Designing a nanobody against a VapC family toxin

Our target is a type II toxin-antitoxin system VapC family toxin from Synechococcus elongatus.

Target sequence: MIQLLIDTHILVWYLQADHHLDAKTAELLEDTRYDLNVSIVSIWEMAIKSGLGKLSLTIEFKDLKDLLGRLSIAVLPVEFEDIHEYLNLPFFNDHRDPFDRMLIAQSMRRSLRIVSNDSSFDLYNVDRIWI

Starting nanobody, numbered sequentially rather than by an antibody scheme: QVQLAETGGGLVQPGGARTLSCAASESLLSFLVTGWYRQAPGKPRELVAEIKKGRRLNYGDSLKGRFTISRDNAANTVNLQMNNLAPEDTALYYCNALARRPGRLIDYWGQGTQVTVSS

Backbone model:
């Protein structure tokens, strides 16, 4: 089973049925050939943005865990080995976002393909999918 | 507008079996999750069983083994087989479907079908 790691804003668009999410990408996330994963750091990023008023979620944050479970989206913890991979990531110009860097680290260490429209991920040894 | 219609409820003897069926007004394959919940008087609604994406099954605590959820694509029904029923299984059983609609995810519910296990 092919393992996917979903980028934070792709997850938000999917959960809110946002029209910015291309129909082909929604079909990818609903394709039964894939196991879907999101990092706990993406959940943390969502909480930060929501608390700052920069993200308006259509669902209550307290219900997010159950919704992810119903959608068969696993939440990946941060493990010590993910952090070790994170430390080894090179810096490229202004690509310093710690949330993105952890997603890259987890993608590399856990052999996950990442679903993201951010081409800056291509600077790293990750398998990025964007349709 | 999605309509879910439950059938198969009624009075059952202890130790008995029963199959509940839920028919939907649109293809069940269009939903992200389909399943069954139940609510006994004075208790919160609780998950019985659900079919998630990829045909992954999830059961309420202590119900796996006695209860089996399945989907019949030809009949467009989600079915709940209940075995070895006991009085504590007496409840109103609801069909549920989670759909992706423009701008939100939305839960649809049936009206429910009563299962009563006699003492």
């Amino acid at each position: 089973m092919i393992q996917l790691l979903i980028d934070t804003h792709i997850l938000v668009w999917y959960l809110q049925a946002d029209h910015h999410l291309d129909a082909k990408t929604a079909e990818l996330l609903e394709d039964t050939r894939y196991d879907l994963n999101v990092s706990i750091v993406s959940i943390w990023e969502m909480a930060i943005k929501s608390g700052l008023g920069k993200l308006s979620l259509t669902i209550e944050f307290k219900d997010l865990k159950d919704l992810l479970g119903r959608l068969s989206i696993a939440v990946l913890p941060v493990e010590f080995e993910d952090i070790h991979e994170y430390l080894n990531l090179p810096f490229f110009n202004d690509h310093r976002d710690p949330f993105d860097r952890m997603l890259i680290a987890q993608s590399m260490r856990r052999s996950l393909r990442i679903v993201s429209n951010d081409s800056s991920f291509d600077l790293y040894n990750v398998d990025r999918i964007w349709i | 507008q999605v309509q879910l219609a439950e059938t198969g409820g009624g009075l059952v003897q202890p130790g008995g079996a029963r199959t509940l069926s839920c028919a939907a007004s649109e293809s069940l394959l269009s939903f992200l999750v389909t399943g069954w919940y139940r609510q006994a008087p004075g208790k919160p609604r609780e998950l019985v069983a659900e079919i998630k994406k990829g045909r992954r099954l999830n059961y309420g605590d202590s119900l796996k083994g006695r209860f089996t959820i399945s989907r019949d694509n030809a009949a467009n029904t989600v079915n709940l087989q209940m075995n070895n029923l006991a009085p504590e299984d007496t409840a109103l059983y609801y069909c549920n479907a989670l759909a992706r609609r423009p701008g939100r995810l939305i839960d649809y519910w049936g009206q429910g079908t009563q299962v009563t296990v006699s003492s």

Every structure and every change in binding you will meet here is a computer's prediction, not an experimental observation.

We begin with three substitutions in the nanobody's CDR3: N96W, L98A and L105M. N96 hydrogen-bonds to the target's R70, L98 rests against that same arginine, and L105 lies on the target's L15 and L67. Predicted binding is much weaker than for the starting design, which remains our reference, the best design so far. The variant cannot be placed reliably on the target, so we have no new contacts to read. Trading a small polar partner of R70 for a bulky ring while shortening its neighbor could disrupt the fit, but we cannot separate the three changes.

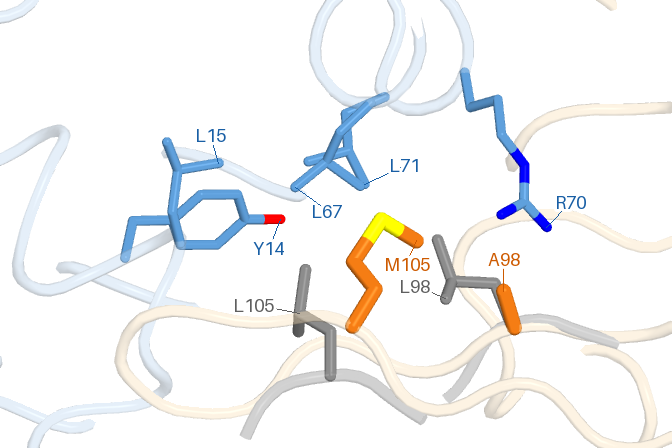
L105M and L98A, with the variant laid onto the earlier design's pose near target Y14, L15, L67, R70 and L71; in the close-ups, old side chains are gray, new ones orange and target residues blue. In every panel, a dashed line is a polar contact in that particular model; the text counts only contacts that most of the models share.

The second step pairs R56N with N96E. R56, in CDR2, forms a salt bridge with D35 on a target strand, and N96 has its hydrogen bond to R70. The pair ranks lower. E96 does make a salt bridge with R70, and the binder's K53 gains one with target E30. But N56 holds on to nothing, and CDR3 loses both the backbone hydrogen bond from R104 to target Q16 and the contact of L105 with L67. The new charge pairs apparently do not repay those losses.

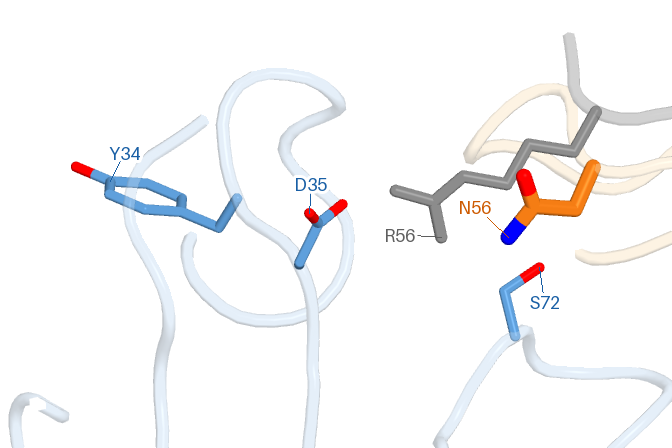
R56N, shown with target Y34, D35 and S72.

Next we take N96E with G54V. G54, in CDR2, only grazes the target's T32, while N96 is again bonded to R70. This combination is strongly disfavored by the calculation. V54 settles against T32 and E96 pairs with R70, yet the binder's K52 loses its hydrogen bond to the backbone of target G69, K53 leaves E30, and R104 again lets go of Q16. Notice that each new residue looks good locally while contacts fail elsewhere, which suggests that the loops have been displaced.

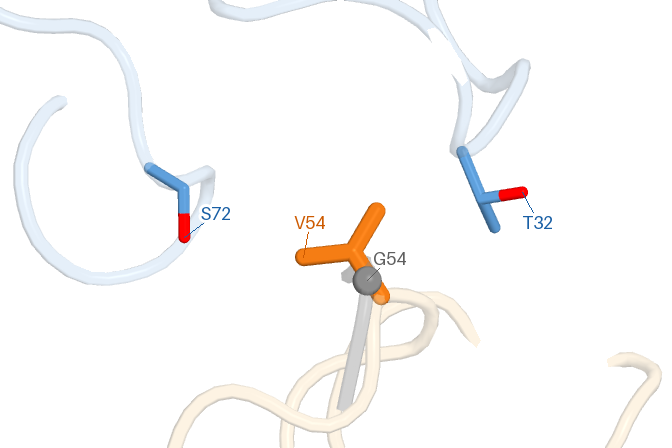
G54V, shown with target T32 and S72.

Now consider R56S, N96R and L98I. Here we replace the binder's salt bridge partner for D35 and two of its residues touching R70. The variant is predicted to bind far worse, and it has no dependable pose. Serine cannot pair charges with D35, and an arginine at 96 would bring positive charge up to the target's own arginine. Either is a plausible cause.

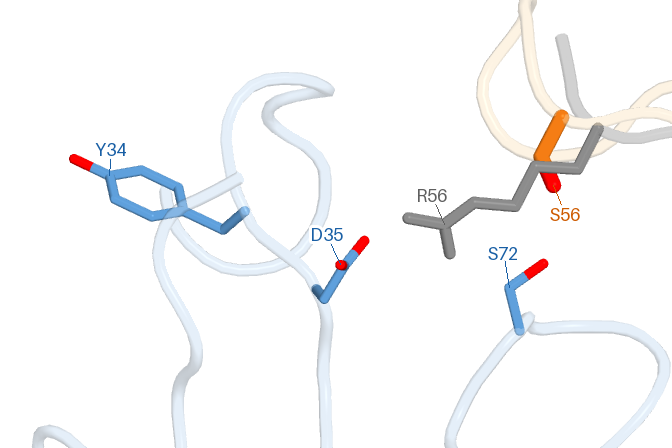
R56S, shown with target Y34, D35 and S72.

Step five stays in CDR3, with L98M and D107Y. L98 leans on the target's R70, and D107 makes a salt bridge with it. The result ranks far lower. M98 actually reaches more of the target helix, touching L67, R70 and L71, and the binder's E50 picks up a salt bridge with R70. Y107, however, merely lies against the arginine. Losing the aspartate's charge may cost more than the added packing returns, although the methionine could share the blame.

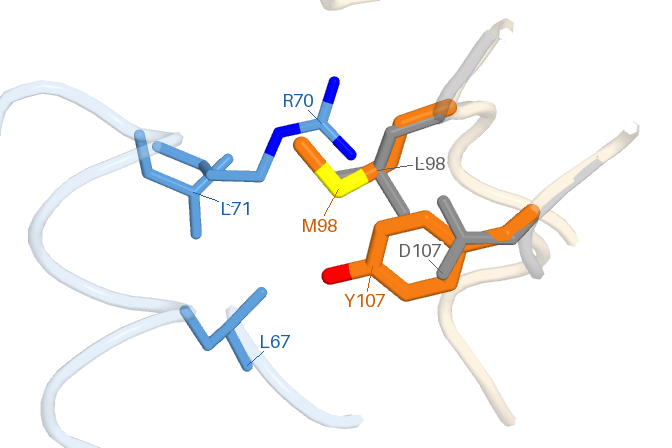
L98M and D107Y, shown with target L67, R70 and L71.

Still working from the starting design, we try K52L and N58R in CDR2. K52 hydrogen-bonds to the backbone of target G69 and lies along R70, whereas N58 has no lasting contact. Predicted binding is stronger, and this variant becomes the reference. L52 sits against target L71 and S72, while R58 forms a salt bridge with D66 and touches G69 and R70. Around them, the binder's E50 pairs with R70, R55 meets target T32, and R56 bonds to the T32 backbone, though the binder's L32 leaves L71. A likely reading is that leucine suits the nonpolar L71, and that removing a lysine beside R70 eases repulsion. The new arginine may matter just as much.

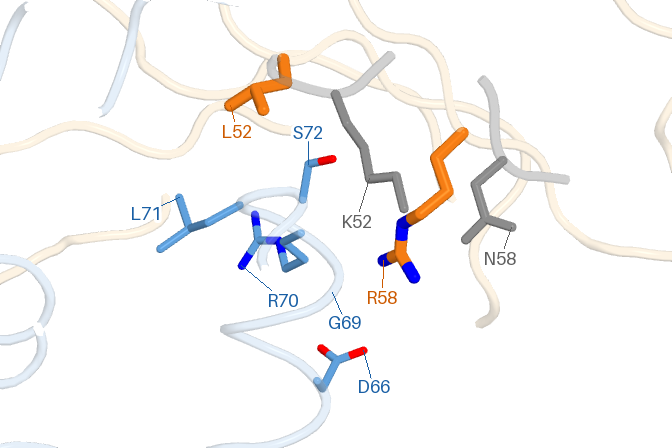
K52L and N58R, shown with target D66, G69, R70, L71 and S72.

On this background come L98W, R100F and R101N, all in CDR3. L98 contacts the target's R70, and R101 just brushes A17. R100 lies on target Y14 and A17, hydrogen-bonds to the Y14 backbone and forms a salt bridge with E30. Together the substitutions are predicted to be very harmful, and no trustworthy pose emerges. Tryptophan may be too large beside R70, and phenylalanine has no side-chain hydrogen bond to offer Y14, but these are inferences from chemistry alone.

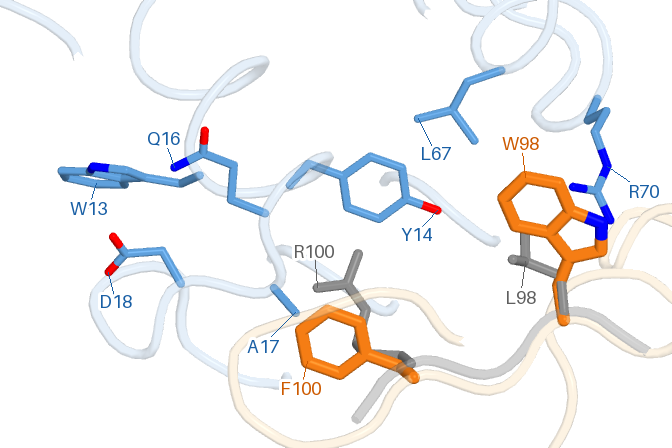
R100F and L98W, with the variant laid onto the earlier design's pose near target W13, Y14, Q16, A17, D18, L67 and R70.

Step eight combines R56I with R100M. In the reference, R56 pairs with target D35 and hydrogen-bonds to S72 and to the backbone of T32 and Y34, while R100 holds Y14, A17 and E30. The calculation disfavors this heavily. Once more the binder's position is uncertain. Both replacements are nonpolar, so the probable cost is the loss of polar anchoring in CDR2 and CDR3 at once.

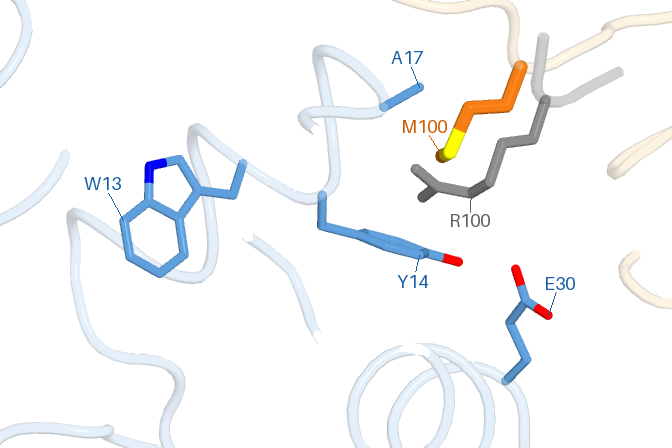
R100M, shown with target W13, Y14, A17 and E30.

What about R55G with R56K? R55 rests on the target's T32, and R56 has the polar network we just described. The pair is predicted to be harmless, ranking about level with the reference, so it is not carried forward. G55 makes no stable contact, and K56 keeps only the salt bridge with D35. Meanwhile the binder's L32 regains target L71, and K53 pairs with E30. This suggests that the side chain at 55 is dispensable and that a positive charge does much of the work at 56, though the gains elsewhere may mask a cost.

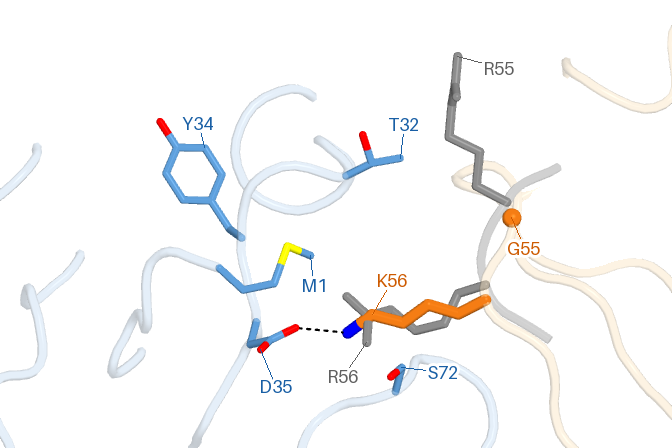
R56K and R55G, shown with target M1, T32, Y34, D35 and S72.

We stay at those positions for R55L and R56N, and add G103L in CDR3. R55 touches target T32, R56 holds D35 and its surroundings, and G103 makes a backbone-to-backbone hydrogen bond with target A17. Here predicted binding is weaker. L55 still touches T32 and L103 keeps the backbone bond, but N56 only skims S72. The short, neutral residue at 56 is the natural suspect, in keeping with the second step.

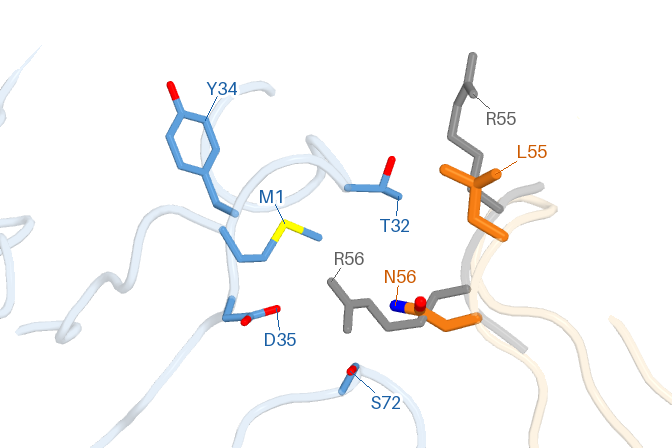
R56N and R55L, shown with target M1, T32, Y34, D35 and S72.

Then we have V33L in CDR1 and P102I in CDR3. Both original residues make only glancing contact, V33 with the target's R70 and P102 with A17. The variant ranks lower. L33 now presses on R70, while I102 remains marginal. In CDR2, K53 pairs with target E30 and R56 rests against S72, but R56 loses its bonds to the T32 and Y34 backbone, and R58 leaves G69. Perhaps the leucine's shape nudges CDR2 aside, or perhaps CDR3 misses its proline.

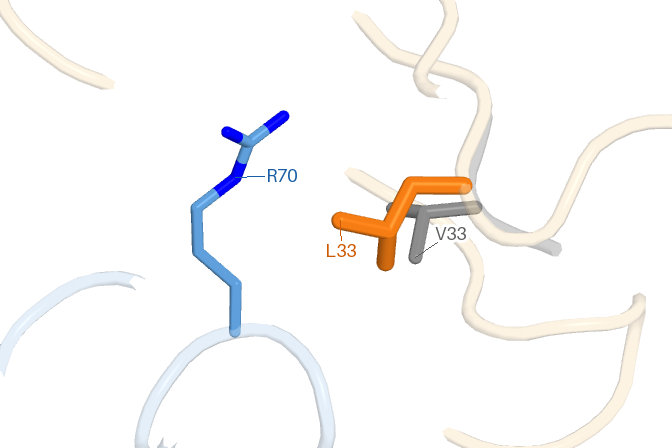
V33L, shown with target R70.

Step twelve brings V33I and L105P. V33, as before, hardly reaches R70, and L105 lies on target L15 and L67. This pair is favored by the calculation, and we adopt it as the reference. I33 fits against R70, and P105 contacts target I59 and L67. The backbone of the binder's G103 now hydrogen-bonds to Q16 and T58, and L32 returns to L71. The gain comes despite losing the salt bridges from E50 to R70 and from R58 to D66, along with the bond from R56 to the T32 backbone. Isoleucine, unlike leucine, keeps valine's branching near the backbone, and proline may hold CDR3 in a useful shape. Either could be responsible.

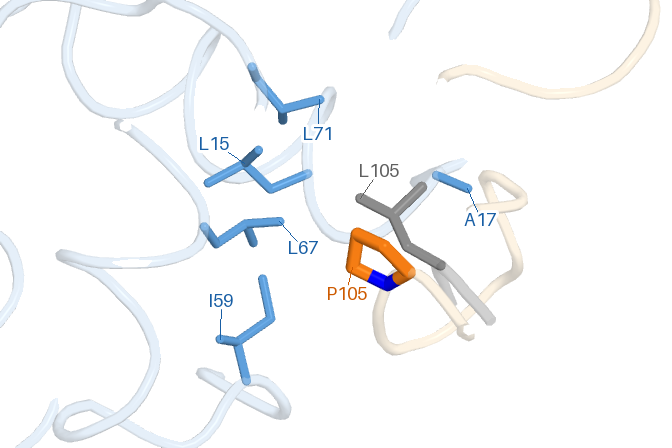
L105P, shown with target L15, A17, I59, L67 and L71.

From there we make K53R and R100Y. K53 rests against the target's E30, and R100 lies on Y14 and A17 with a hydrogen bond to the Y14 backbone. The variant is predicted to bind much worse. R53 still touches E30, but Y100 sits somewhere else, against target Q16 and I59 and hydrogen-bonded to T58. The binder's L32 also loses E30, and R55 loses T32. The binder seems to have shifted into a less favorable pose.

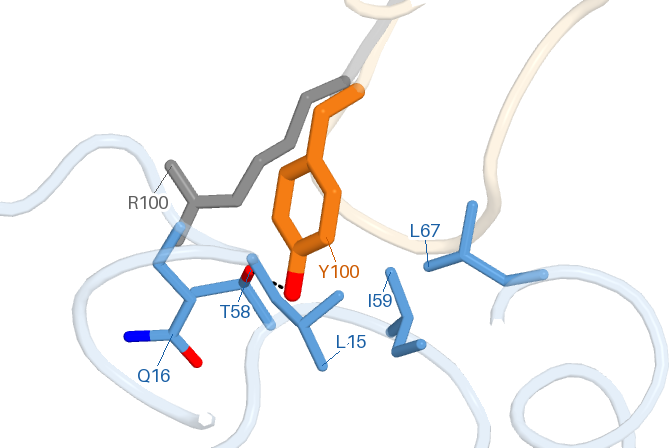
R100Y, with the old binder laid onto the new pose near target L15, Q16, T58, I59 and L67.

Returning to the reference, we take K53R, R55G and R100Y. K53 starts on target E30, R55 on T32, and R100 on Y14 and A17. This set is predicted to be helpful and becomes the new reference. R53 adds a salt bridge to its contact with E30, and Y100 lies on Y14 and A17, preserving the hydrogen bond to the Y14 backbone. G55 scarcely meets T32, the binder's I33 gains L71, and L32 gives up E30. Only R55G separates this variant from the previous one, so in this setting the glycine makes the difference. Its flexibility may let CDR2 settle while the tyrosine stays at Y14. Remember that R55G alongside R56K brought no net change, so the benefit appears to depend on its company.

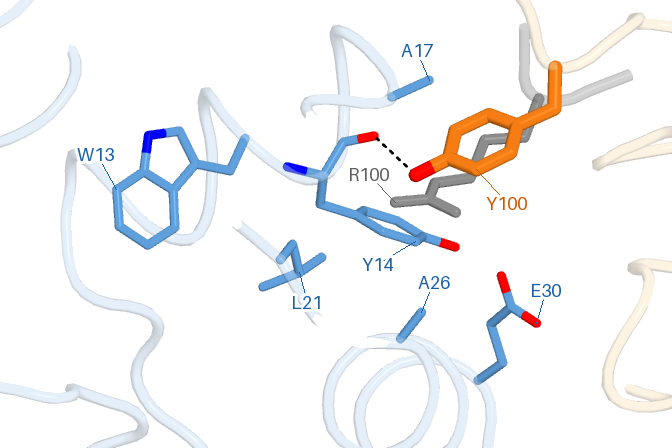
R100Y, shown with target W13, Y14, A17, L21, A26 and E30.

Now take G54P, R58P and D107E. G54 lightly touches target E30 and T32, R58 by this point only skirts G69, R70 and S72, and D107 retains its salt bridge with R70. Predicted binding is far weaker, with no reliable pose to inspect. Prolines may distort CDR2, and the longer glutamate may misplace the charge that faces R70. We cannot tell which matters more.

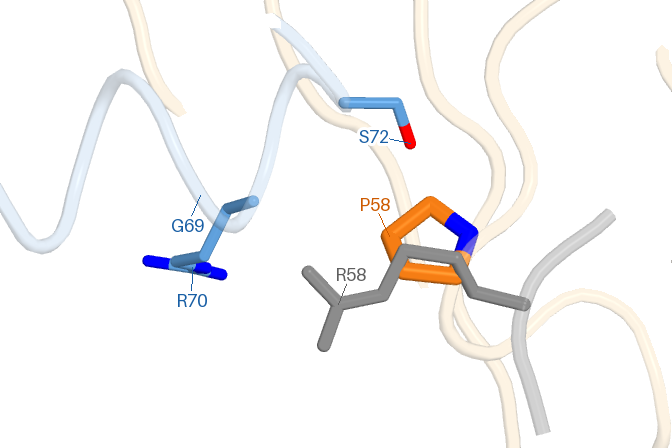
R58P, shown with target G69, R70 and S72.

The best design overall is therefore the one from step fourteen. It carries V33I, K52L, K53R, R55G, N58R, R100Y and L105P, has a confidently modelled interface, and is predicted to bind far better than the starting nanobody.

Its sequence is: QVQLAETGGGLVQPGGARTLSCAASESLLSFLITGWYRQAPGKPRELVAEILRGGRLRYGDSLKGRFTISRDNAANTVNLQMNNLAPEDTALYYCNALAYRPGRPIDYWGQGTQVTVSS

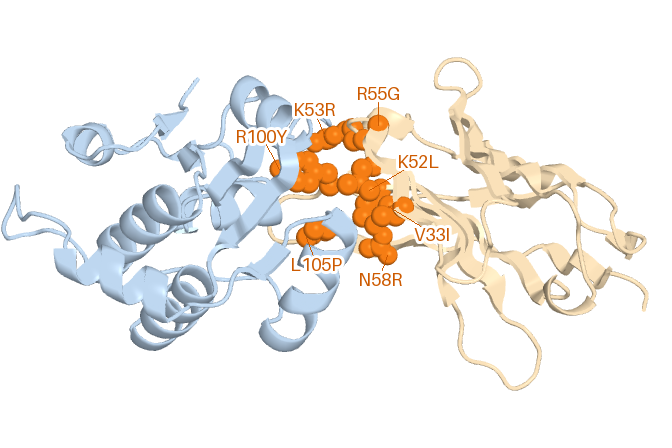
The whole final complex, with the target pale blue, the binder pale orange and the side chains that differ from the start as orange spheres.

So what does this target want? The predictions favor a binder that surrounds the target's R70 with acidic and small polar partners, here E50, D107 and N96, and covers the neighboring L71 with the aliphatic L32, I33 and L52. In CDR2 they favor an arginine at 53 for target E30, together with glycine at 55, and a long, positive side chain at 56 near T32, Y34 and D35. In CDR3 they favor a residue at 100 that can both lie on target Y14 and bond to its backbone, the G103 backbone presented to Q16 and T58, and R104 and P105 against I59, with the proline also reaching L67.

The predictions go against variants that remove the charge at 56, put a purely nonpolar residue at 100, or replace the binder's G54, N96, L98 or D107. Those substitutions always came with others, so treat them as warnings about combinations. And judge the whole interface, because a new salt bridge or some extra packing often appears in a design that ranks lower.